Target, a putative sterol carrier protein from Bacillales: MTKDYSVKEIFDKIEQALNENPKPIEGINAIYQYDLSGDDGGTYQLHLSGGEAKVYDDSPNQADCTLQMSVNDFKEMLMGNLSGTAAFMSGKLKVKGNIGLAMKLENLLRQYDVNQYI

Starting design, a 77-residue minibinder: SEAEARAEEARAIEIGNSLVKQARGDGMAELYIRVVEEAMGFAMRKYEETGSEPHLRAFRFYEFKKKELERIKAAQQ

In silico complex, binder last:
Amino acid sequence: MTKDYSVKEIFDKIEQALNENPKPIEGINAIYQYDLSGDDGGTYQLHLSGGEAKVYDDSPNQADCTLQMSVNDFKEMLMGNLSGTAAFMSGKLKVKGNIGLAMKLENLLRQYDVNQYI
Amino acid sequence: SEAEARAEEARAIEIGNSLVKQARGDGMAELYIRVVEEAMGFAMRKYEETGSEPHLRAFRFYEFKKKELERIKAAQQ
């Protein structure tokens, strides 16, 4: 049987991981929005400020960067099976706002052990 | 297709310019060099598979941006 975490569970784990090891995010002050399409999709915001991370399942603030992709592609990126560059080049990932912030976040999240949190 | 190649070139220009801008402000040029190297590999593979010139132009654009990122990294050491 394949374990299938919900998107909300995944974001909860990401929030926990970032707060448990905040050193990589200490210099980041940005609001990222994820617009995830498909089954179990939705809008989520990841707020990074002051070495803290907070996830919202709505859009309380204007995002600095919005990443639009399918739920399946999102999970593939977190598992390391799909790079953000490859996703962007193929059109699987659309980014509105500062693309450099999106690439910085994608690489940052890969520094965390995906199998431990997914 | 030629349309897909042009869209990928346009995305390459957006990515490359944004990474250089970010590198000047955040000290992360080494990270962005790795991203650009991956993108160069993608662009060259697409050019070899299709022969479509926009892929080669994307490769050369990334190559130019990689050199710019290397200068930024050196200046921050």

The site on the target spans two largely helical stretches, Ser83 to Gly91 and Asn98 to Asn107, where the nonpolar side chains of Phe88, Met89, Ile99 and Met103 lie among polar ones. In the starting design, binder helix 1 sets Arg11 against the backbone of target Met89, Ile15 against target Phe88 and Gln22 against target Asn98. From binder helix 2, Glu38 hydrogen-bonds to target Ser83 and Phe42 rests on target Ala86, while Tyr62 of helix 3 meets target Met89.

All structures and outcomes here are computed, and none is measured. Each round applies its mutations to the best design so far and is compared with that design.

## Round 1: Met28Ile

Predicted binding after Met28Ile is about on par with that of the starting design, which stays in place. Binder Met28, on helix 2, only grazes target Lys104, and isoleucine does the same. With so little contact, the shape of this nonpolar side chain probably matters little.

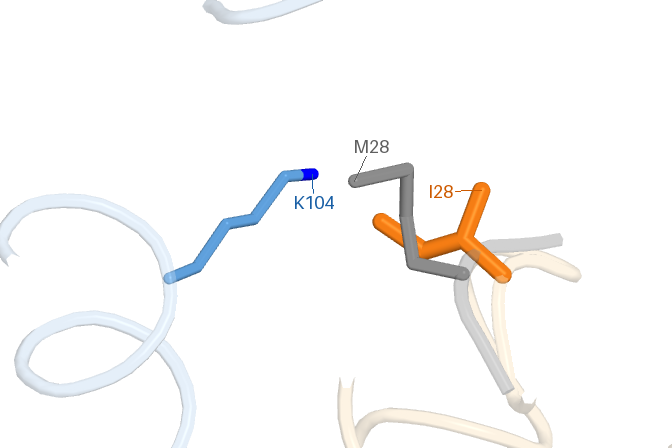
Met28Ile beside target Lys104, with the old side chain in gray, the new one in orange and the target in blue. Dashes in these pictures mark polar contacts in a single prediction; some don't hold up in repeat predictions, and the text doesn't count them.

## Round 2: Ile15Leu

Ile15Leu moves predicted binding sharply upward and is carried forward. Both isomers lie against target Phe88 from binder helix 1, and with leucine the neighboring binder Glu14 also reaches target Ile99. Leucine branches farther from the backbone and generally suits helices better, so it may let this helix settle more comfortably on the nonpolar patch.

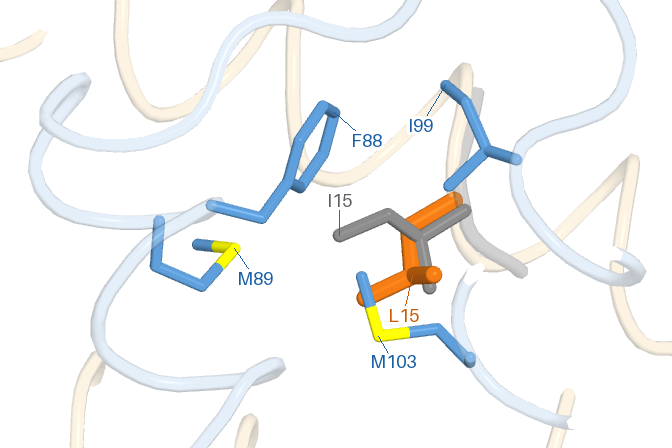
Ile15Leu with target Phe88, Met89, Ile99 and Met103.

## Round 3: Leu19Ser and Ala39Gln

The variant with Leu19Ser and Ala39Gln is predicted to be a far worse binder than the best design so far, and is dropped. Beforehand, binder Leu19 on helix 1 brushes target Gly100 and Met103, and binder Ala39 on helix 2 brushes target Thr85. The variant cannot be placed reliably on the target, so its contacts are unknown. Lost nonpolar surface at 19 or crowding at 39 could each be responsible.

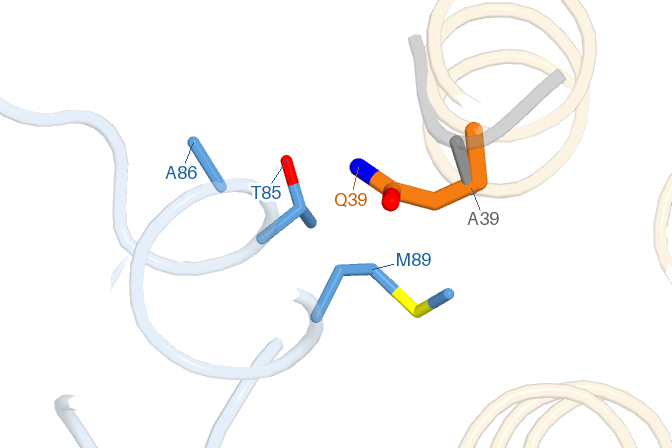
Ala39Gln with target Thr85, Ala86 and Met89.

## Round 4: Leu31Asn

The Leu31Asn mutation seems to hurt predicted binding, so leucine stays. Binder Leu31, on helix 2, lies along target Lys104 and Asn107. Asparagine hydrogen-bonds to target Asn107 but gives up that packing. A bond that must compete with water probably does not repay the lost nonpolar contact.

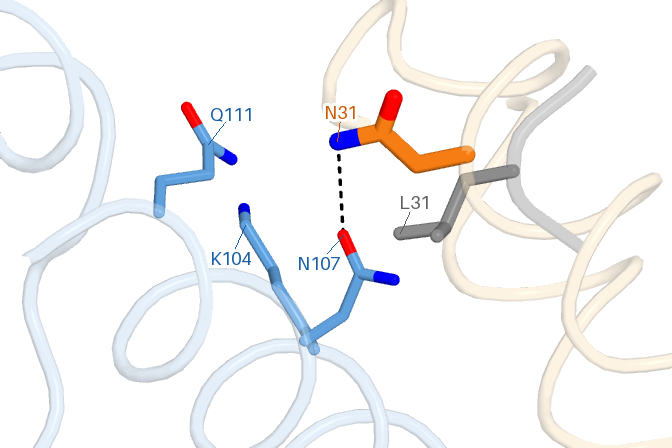
Leu31Asn with target Lys104, Asn107 and Gln111.

## Round 5: Arg11Phe and Tyr32Gln

With Arg11Phe and Tyr32Gln, modelled binding is far worse than that of the best design so far, and neither is kept. Binder Arg11 hydrogen-bonds to the backbone of target Phe88 and Met89. Phenylalanine cannot, and instead nestles among target Phe88, Met89, Ile99 and Met103. On binder helix 2, Gln32 leans on target Lys104, which tyrosine only skimmed.

The binder shifts, making some new contacts but parting its Leu15 from target Phe88, its Val35 from target Thr85 and its Glu38 from target Ser83. Arginine may help fix the pose, though this pair of mutations cannot establish that.

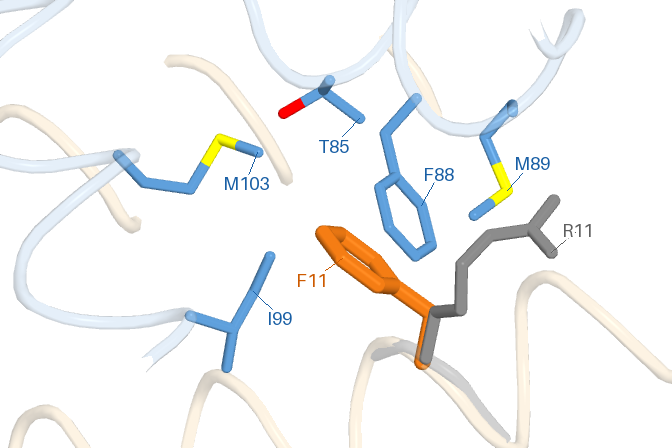
Arg11Phe with target Phe88, Met89, Ile99 and Met103, the old binder overlaid on the new pose.

## Round 6: Ala12Met and Val35Thr

Ala12Met and Val35Thr together send predicted binding steeply downward and are discarded. On binder helix 1, Met12 touches target Met89 as alanine did. On helix 2, Thr35 keeps valine's contact with target Thr85 but trades target Met103 for a hydrogen bond to target Asn107. Binder Phe42 also loses target Ser90, and binder Tyr62 loses target Met89. The cause may be bulk at 12, polarity at 35, or both.

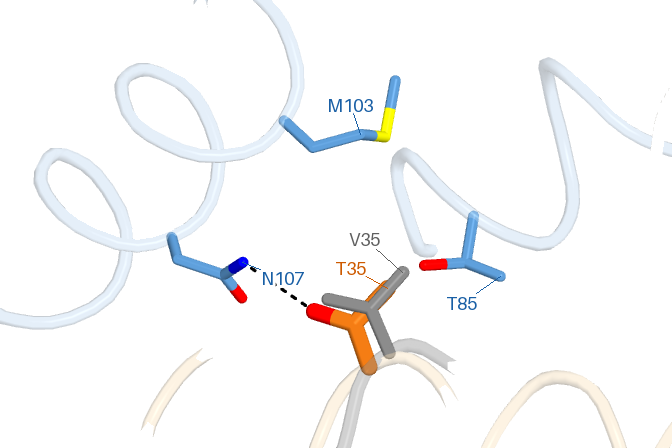
Val35Thr with target Thr85, Met103 and Asn107.

## Round 7: Leu15Phe

The Leu15Phe variant is expected to be a worse binder than the best design so far, so leucine remains. The ring keeps target Phe88 and extends to target Thr85, Ile99 and Met103, but binder Val35 comes away from target Thr85. Although the larger side chain touches more of the target, it appears to disturb the fit of helix 2.

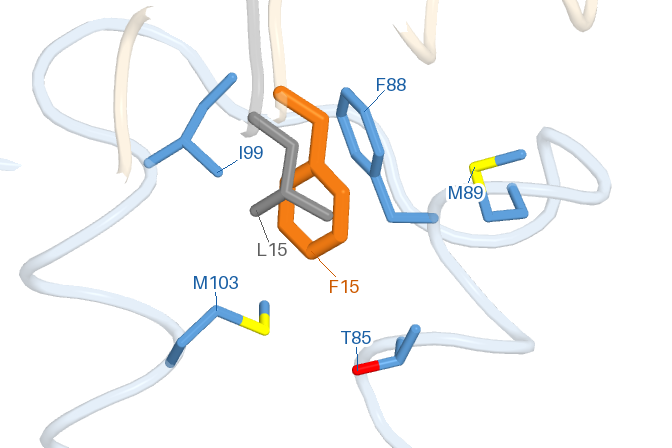
Leu15Phe with target Thr85, Phe88, Met89, Ile99 and Met103.

## Round 8: Glu8Val

The Glu8Val mutation seems to help predicted binding, and it joins Ile15Leu in the best design so far. This position on binder helix 1 has only glancing contact with target Met89 before and after, so the contacts do not explain the gain. Removing a charge near a nonpolar side chain is one possible reason.

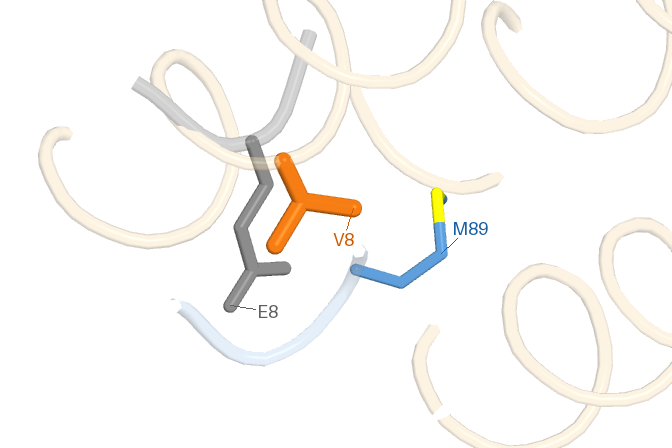
Glu8Val beside target Met89.

## Round 9: Ala12Leu

Computed binding after Ala12Leu is far worse than that of the best design so far, and alanine stays. Leucine presses on target Met89, which alanine only just reaches in this design. Binder Val8 gains contact with target Met89 and binder Leu15 with target Ile99, yet binder Phe42 and Tyr62 lose target Ser90 and Met89, respectively. The same losses accompany Ala12Met in round 6, suggesting that a large residue here props helices 2 and 3 away from the target.

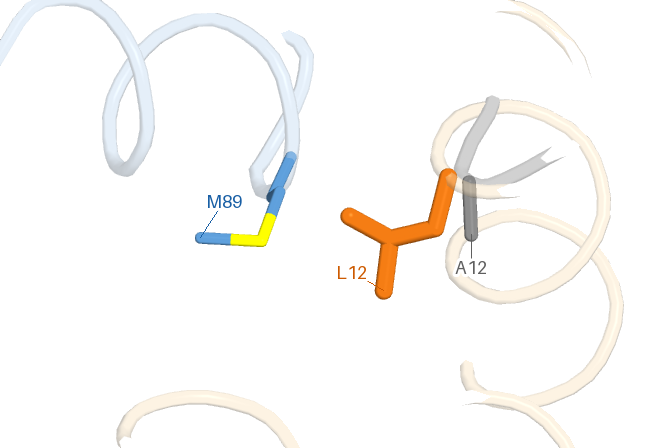
Ala12Leu beside target Met89.

## Round 10: Arg11Gln

For Arg11Gln, the direction of predicted binding is strongly downward, and the mutation is dropped. Glutamine still touches target Phe88, but arginine's hydrogen bonds to the backbone of target Phe88 and Met89 are gone. A new contact between binder Leu15 and target Ile99 does not compensate. Arginine's reach and its ability to donate to backbone carbonyls seem to be what counts, which also fits round 5.

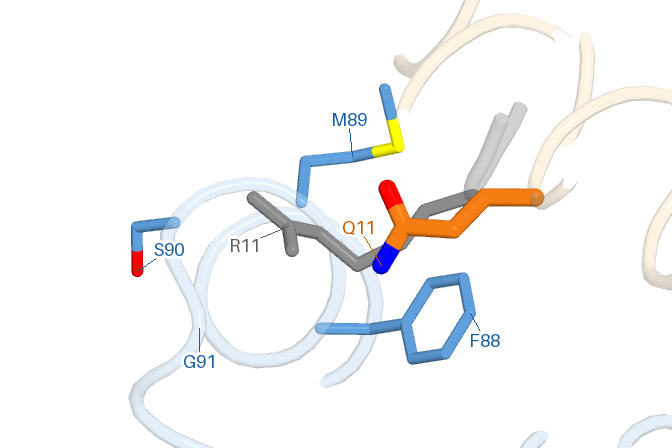
Arg11Gln with target Phe88, Met89, Ser90 and Gly91.

## Round 11: Arg34Asn

The Arg34Asn variant is predicted to be about as good a binder as the best design so far, and is not adopted. Binder Arg34, on helix 2, skims target Asn107, while asparagine makes no lasting contact with the target. This arginine appears to be peripheral, with little to lose.

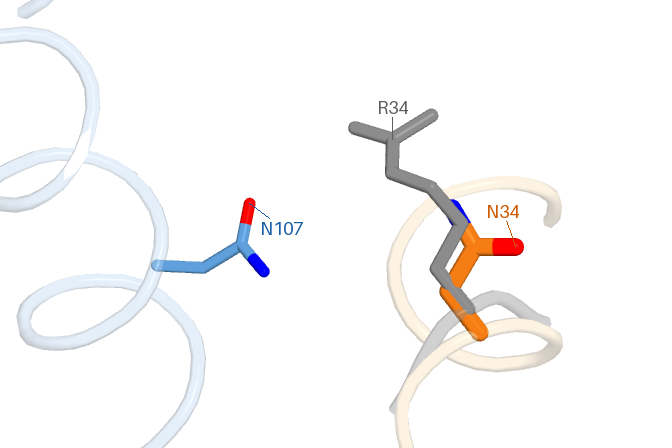
Arg34Asn beside target Asn107.

## Round 12: Glu38Tyr

The Glu38Tyr mutation seems to hurt modelled binding badly, so glutamate stays. Binder Glu38 hydrogen-bonds to target Ser83, rests on target Thr85 and forms a salt bridge with target Arg110. Tyrosine lies against target Thr85 and Ala86 but makes neither polar interaction. This part of the site apparently prefers a carboxylate to extra aromatic surface.

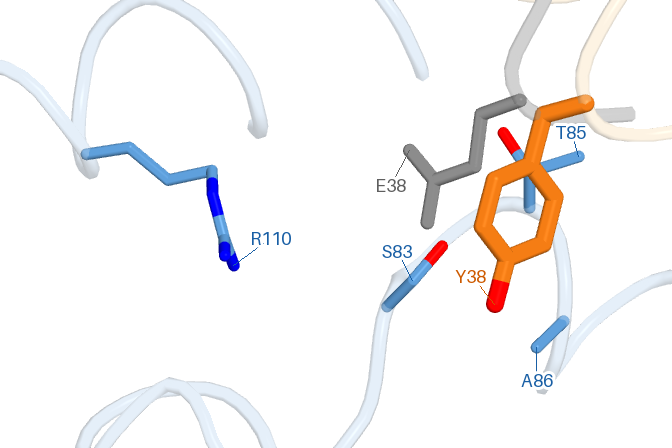
Glu38Tyr with target Ser83, Thr85, Ala86 and Arg110.

## Round 13: Leu31Arg

Predicted binding after Leu31Arg is worse than that of the best design so far, and the mutation is set aside. Arginine replaces leucine's packing against target Asn107 with a hydrogen bond, and binder Ser18 loses its bond to target Asn98. As with asparagine in round 4, the result suggests that nonpolar contact is worth more here than a bond to target Asn107.

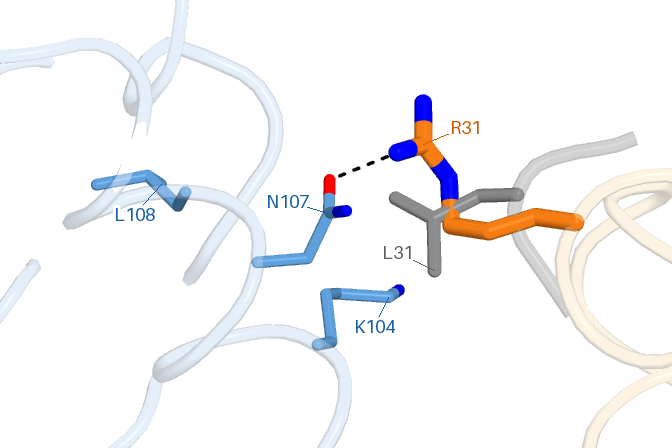
Leu31Arg with target Lys104, Asn107 and Leu108.

## Round 14: Ala12Glu and Glu38Gln

Ala12Glu with Glu38Gln takes predicted binding a long way downward, and neither is retained. Binder Glu12 sits more closely against target Met89 than alanine does, and binder Phe42 again loses target Ser90. Binder Gln38 hydrogen-bonds to target Thr85, giving up the bond to target Ser83 and the salt bridge with target Arg110. Added packing by binder Arg11 and Val35 does not rescue the design. Rounds 9 and 12 make both positions plausible causes, but their shares cannot be separated.

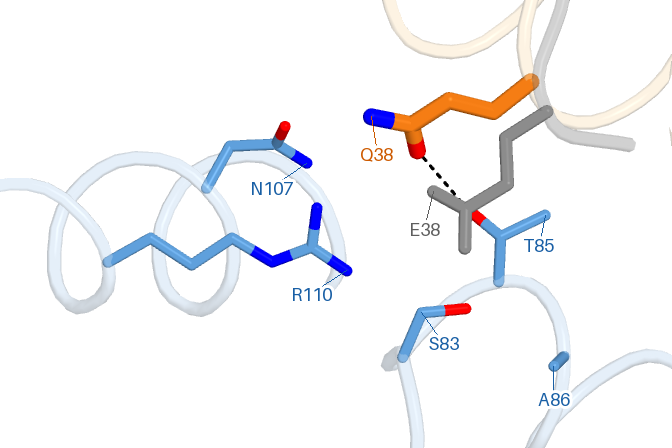
Glu38Gln with target Ser83, Thr85, Ala86, Asn107 and Arg110.

## Round 15: Phe42Asp

The Phe42Asp variant is computed to be a far worse binder than the best design so far, and is rejected. The ring of binder Phe42 covers target Ala86, Met89 and Ser90, whereas aspartate scarcely reaches target Met89. Binder Leu15 and Ser18 pick up contacts with target Ile99, but these probably cannot offset swapping a broad nonpolar surface for a small, charged group.

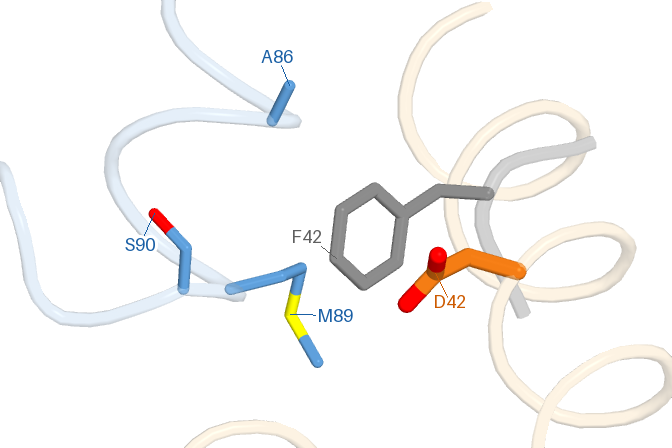
Phe42Asp with target Ala86, Met89 and Ser90.

## Round 16: Gln22Ser and Tyr62Leu

Gln22Ser and Tyr62Leu together seem to help predicted binding, and both are carried forward. Binder Ser22 keeps glutamine's hydrogen bond to target Asn98 without leaning on target Gly100, and binder Leu62 touches target Met89 more lightly than tyrosine did.

Along binder helix 1, Arg11 gains packing with target Met89, Glu14 with target Phe88 and Ser18 with target Ile99, though Ser18 loses hydrogen bonds to target Asn98 and Gly100. Smaller side chains may let this helix sit more snugly, but neither mutation can be credited alone.

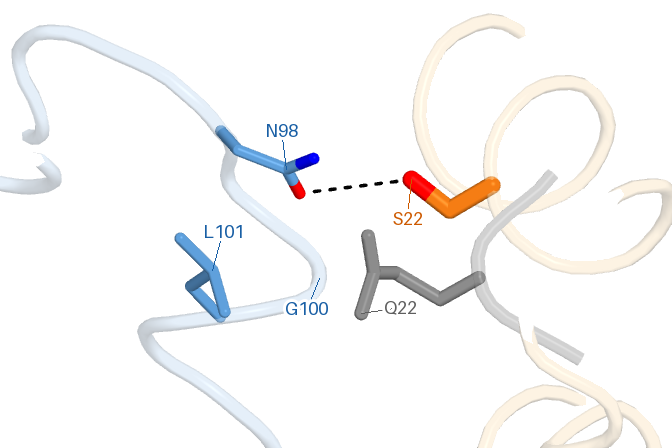
Gln22Ser with target Asn98, Gly100 and Leu101.

## Round 17: Leu62Lys

Expected binding after Leu62Lys is worse than that of the best design so far, so leucine is kept. Both side chains only graze target Met89, and binder Ala12 gains contact with that residue, so the contacts offer no clear explanation. A charge may be unwelcome beside the methionine, or leucine may better support binder helix 3.

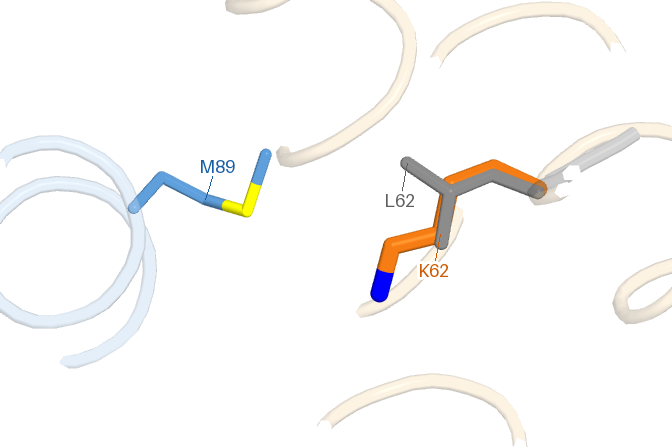
Leu62Lys beside target Met89.

## The resulting design

The best design overall comes from round 16 and carries Glu8Val, Ile15Leu, Gln22Ser and Tyr62Leu. It is predicted to bind far better than the start, and its interface is modelled with confidence.

Final sequence: SEAEARAVEARAIELGNSLVKSARGDGMAELYIRVVEEAMGFAMRKYEETGSEPHLRAFRFLEFKKKELERIKAAQQ

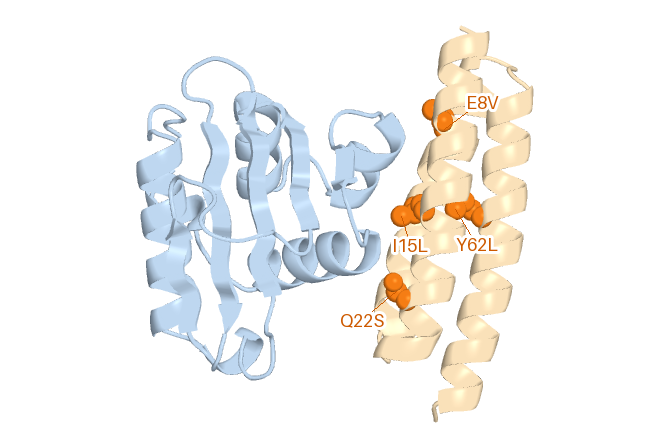
The final complex, with the target in pale blue, the binder in pale orange and side chains that differ from the start as orange spheres.

## What this target wants from a binder

The predictions favor an interface carried by binder helices 1 and 2. On helix 1, they favor arginine at 11 to bond with the backbone of target Phe88 and Met89, a small alanine at 12, and leucine over isoleucine or phenylalanine at 15, against target Phe88. On helix 2, they favor leucine at 31 along target Lys104 and Asn107, glutamate at 38 by target Ser83, and phenylalanine at 42 over target Met89 and Ser90. Binder Leu19, Tyr32, Val35 and Ala39 also line the final interface, but none is tested alone.

At the margin near target Met89, the predictions prefer nonpolar to charged residues at binder positions 8 and 62. Serine at 22 suffices to bond with target Asn98, and binder positions 28 and 34 tolerate the mutations tried.

The predictions argue against adding bulk at binder position 12, removing the polar anchors at 11 and 38, and putting polar side chains at 31 or 42. An added contact or hydrogen bond is not enough to improve predicted binding, since it often comes at the expense of an existing fit.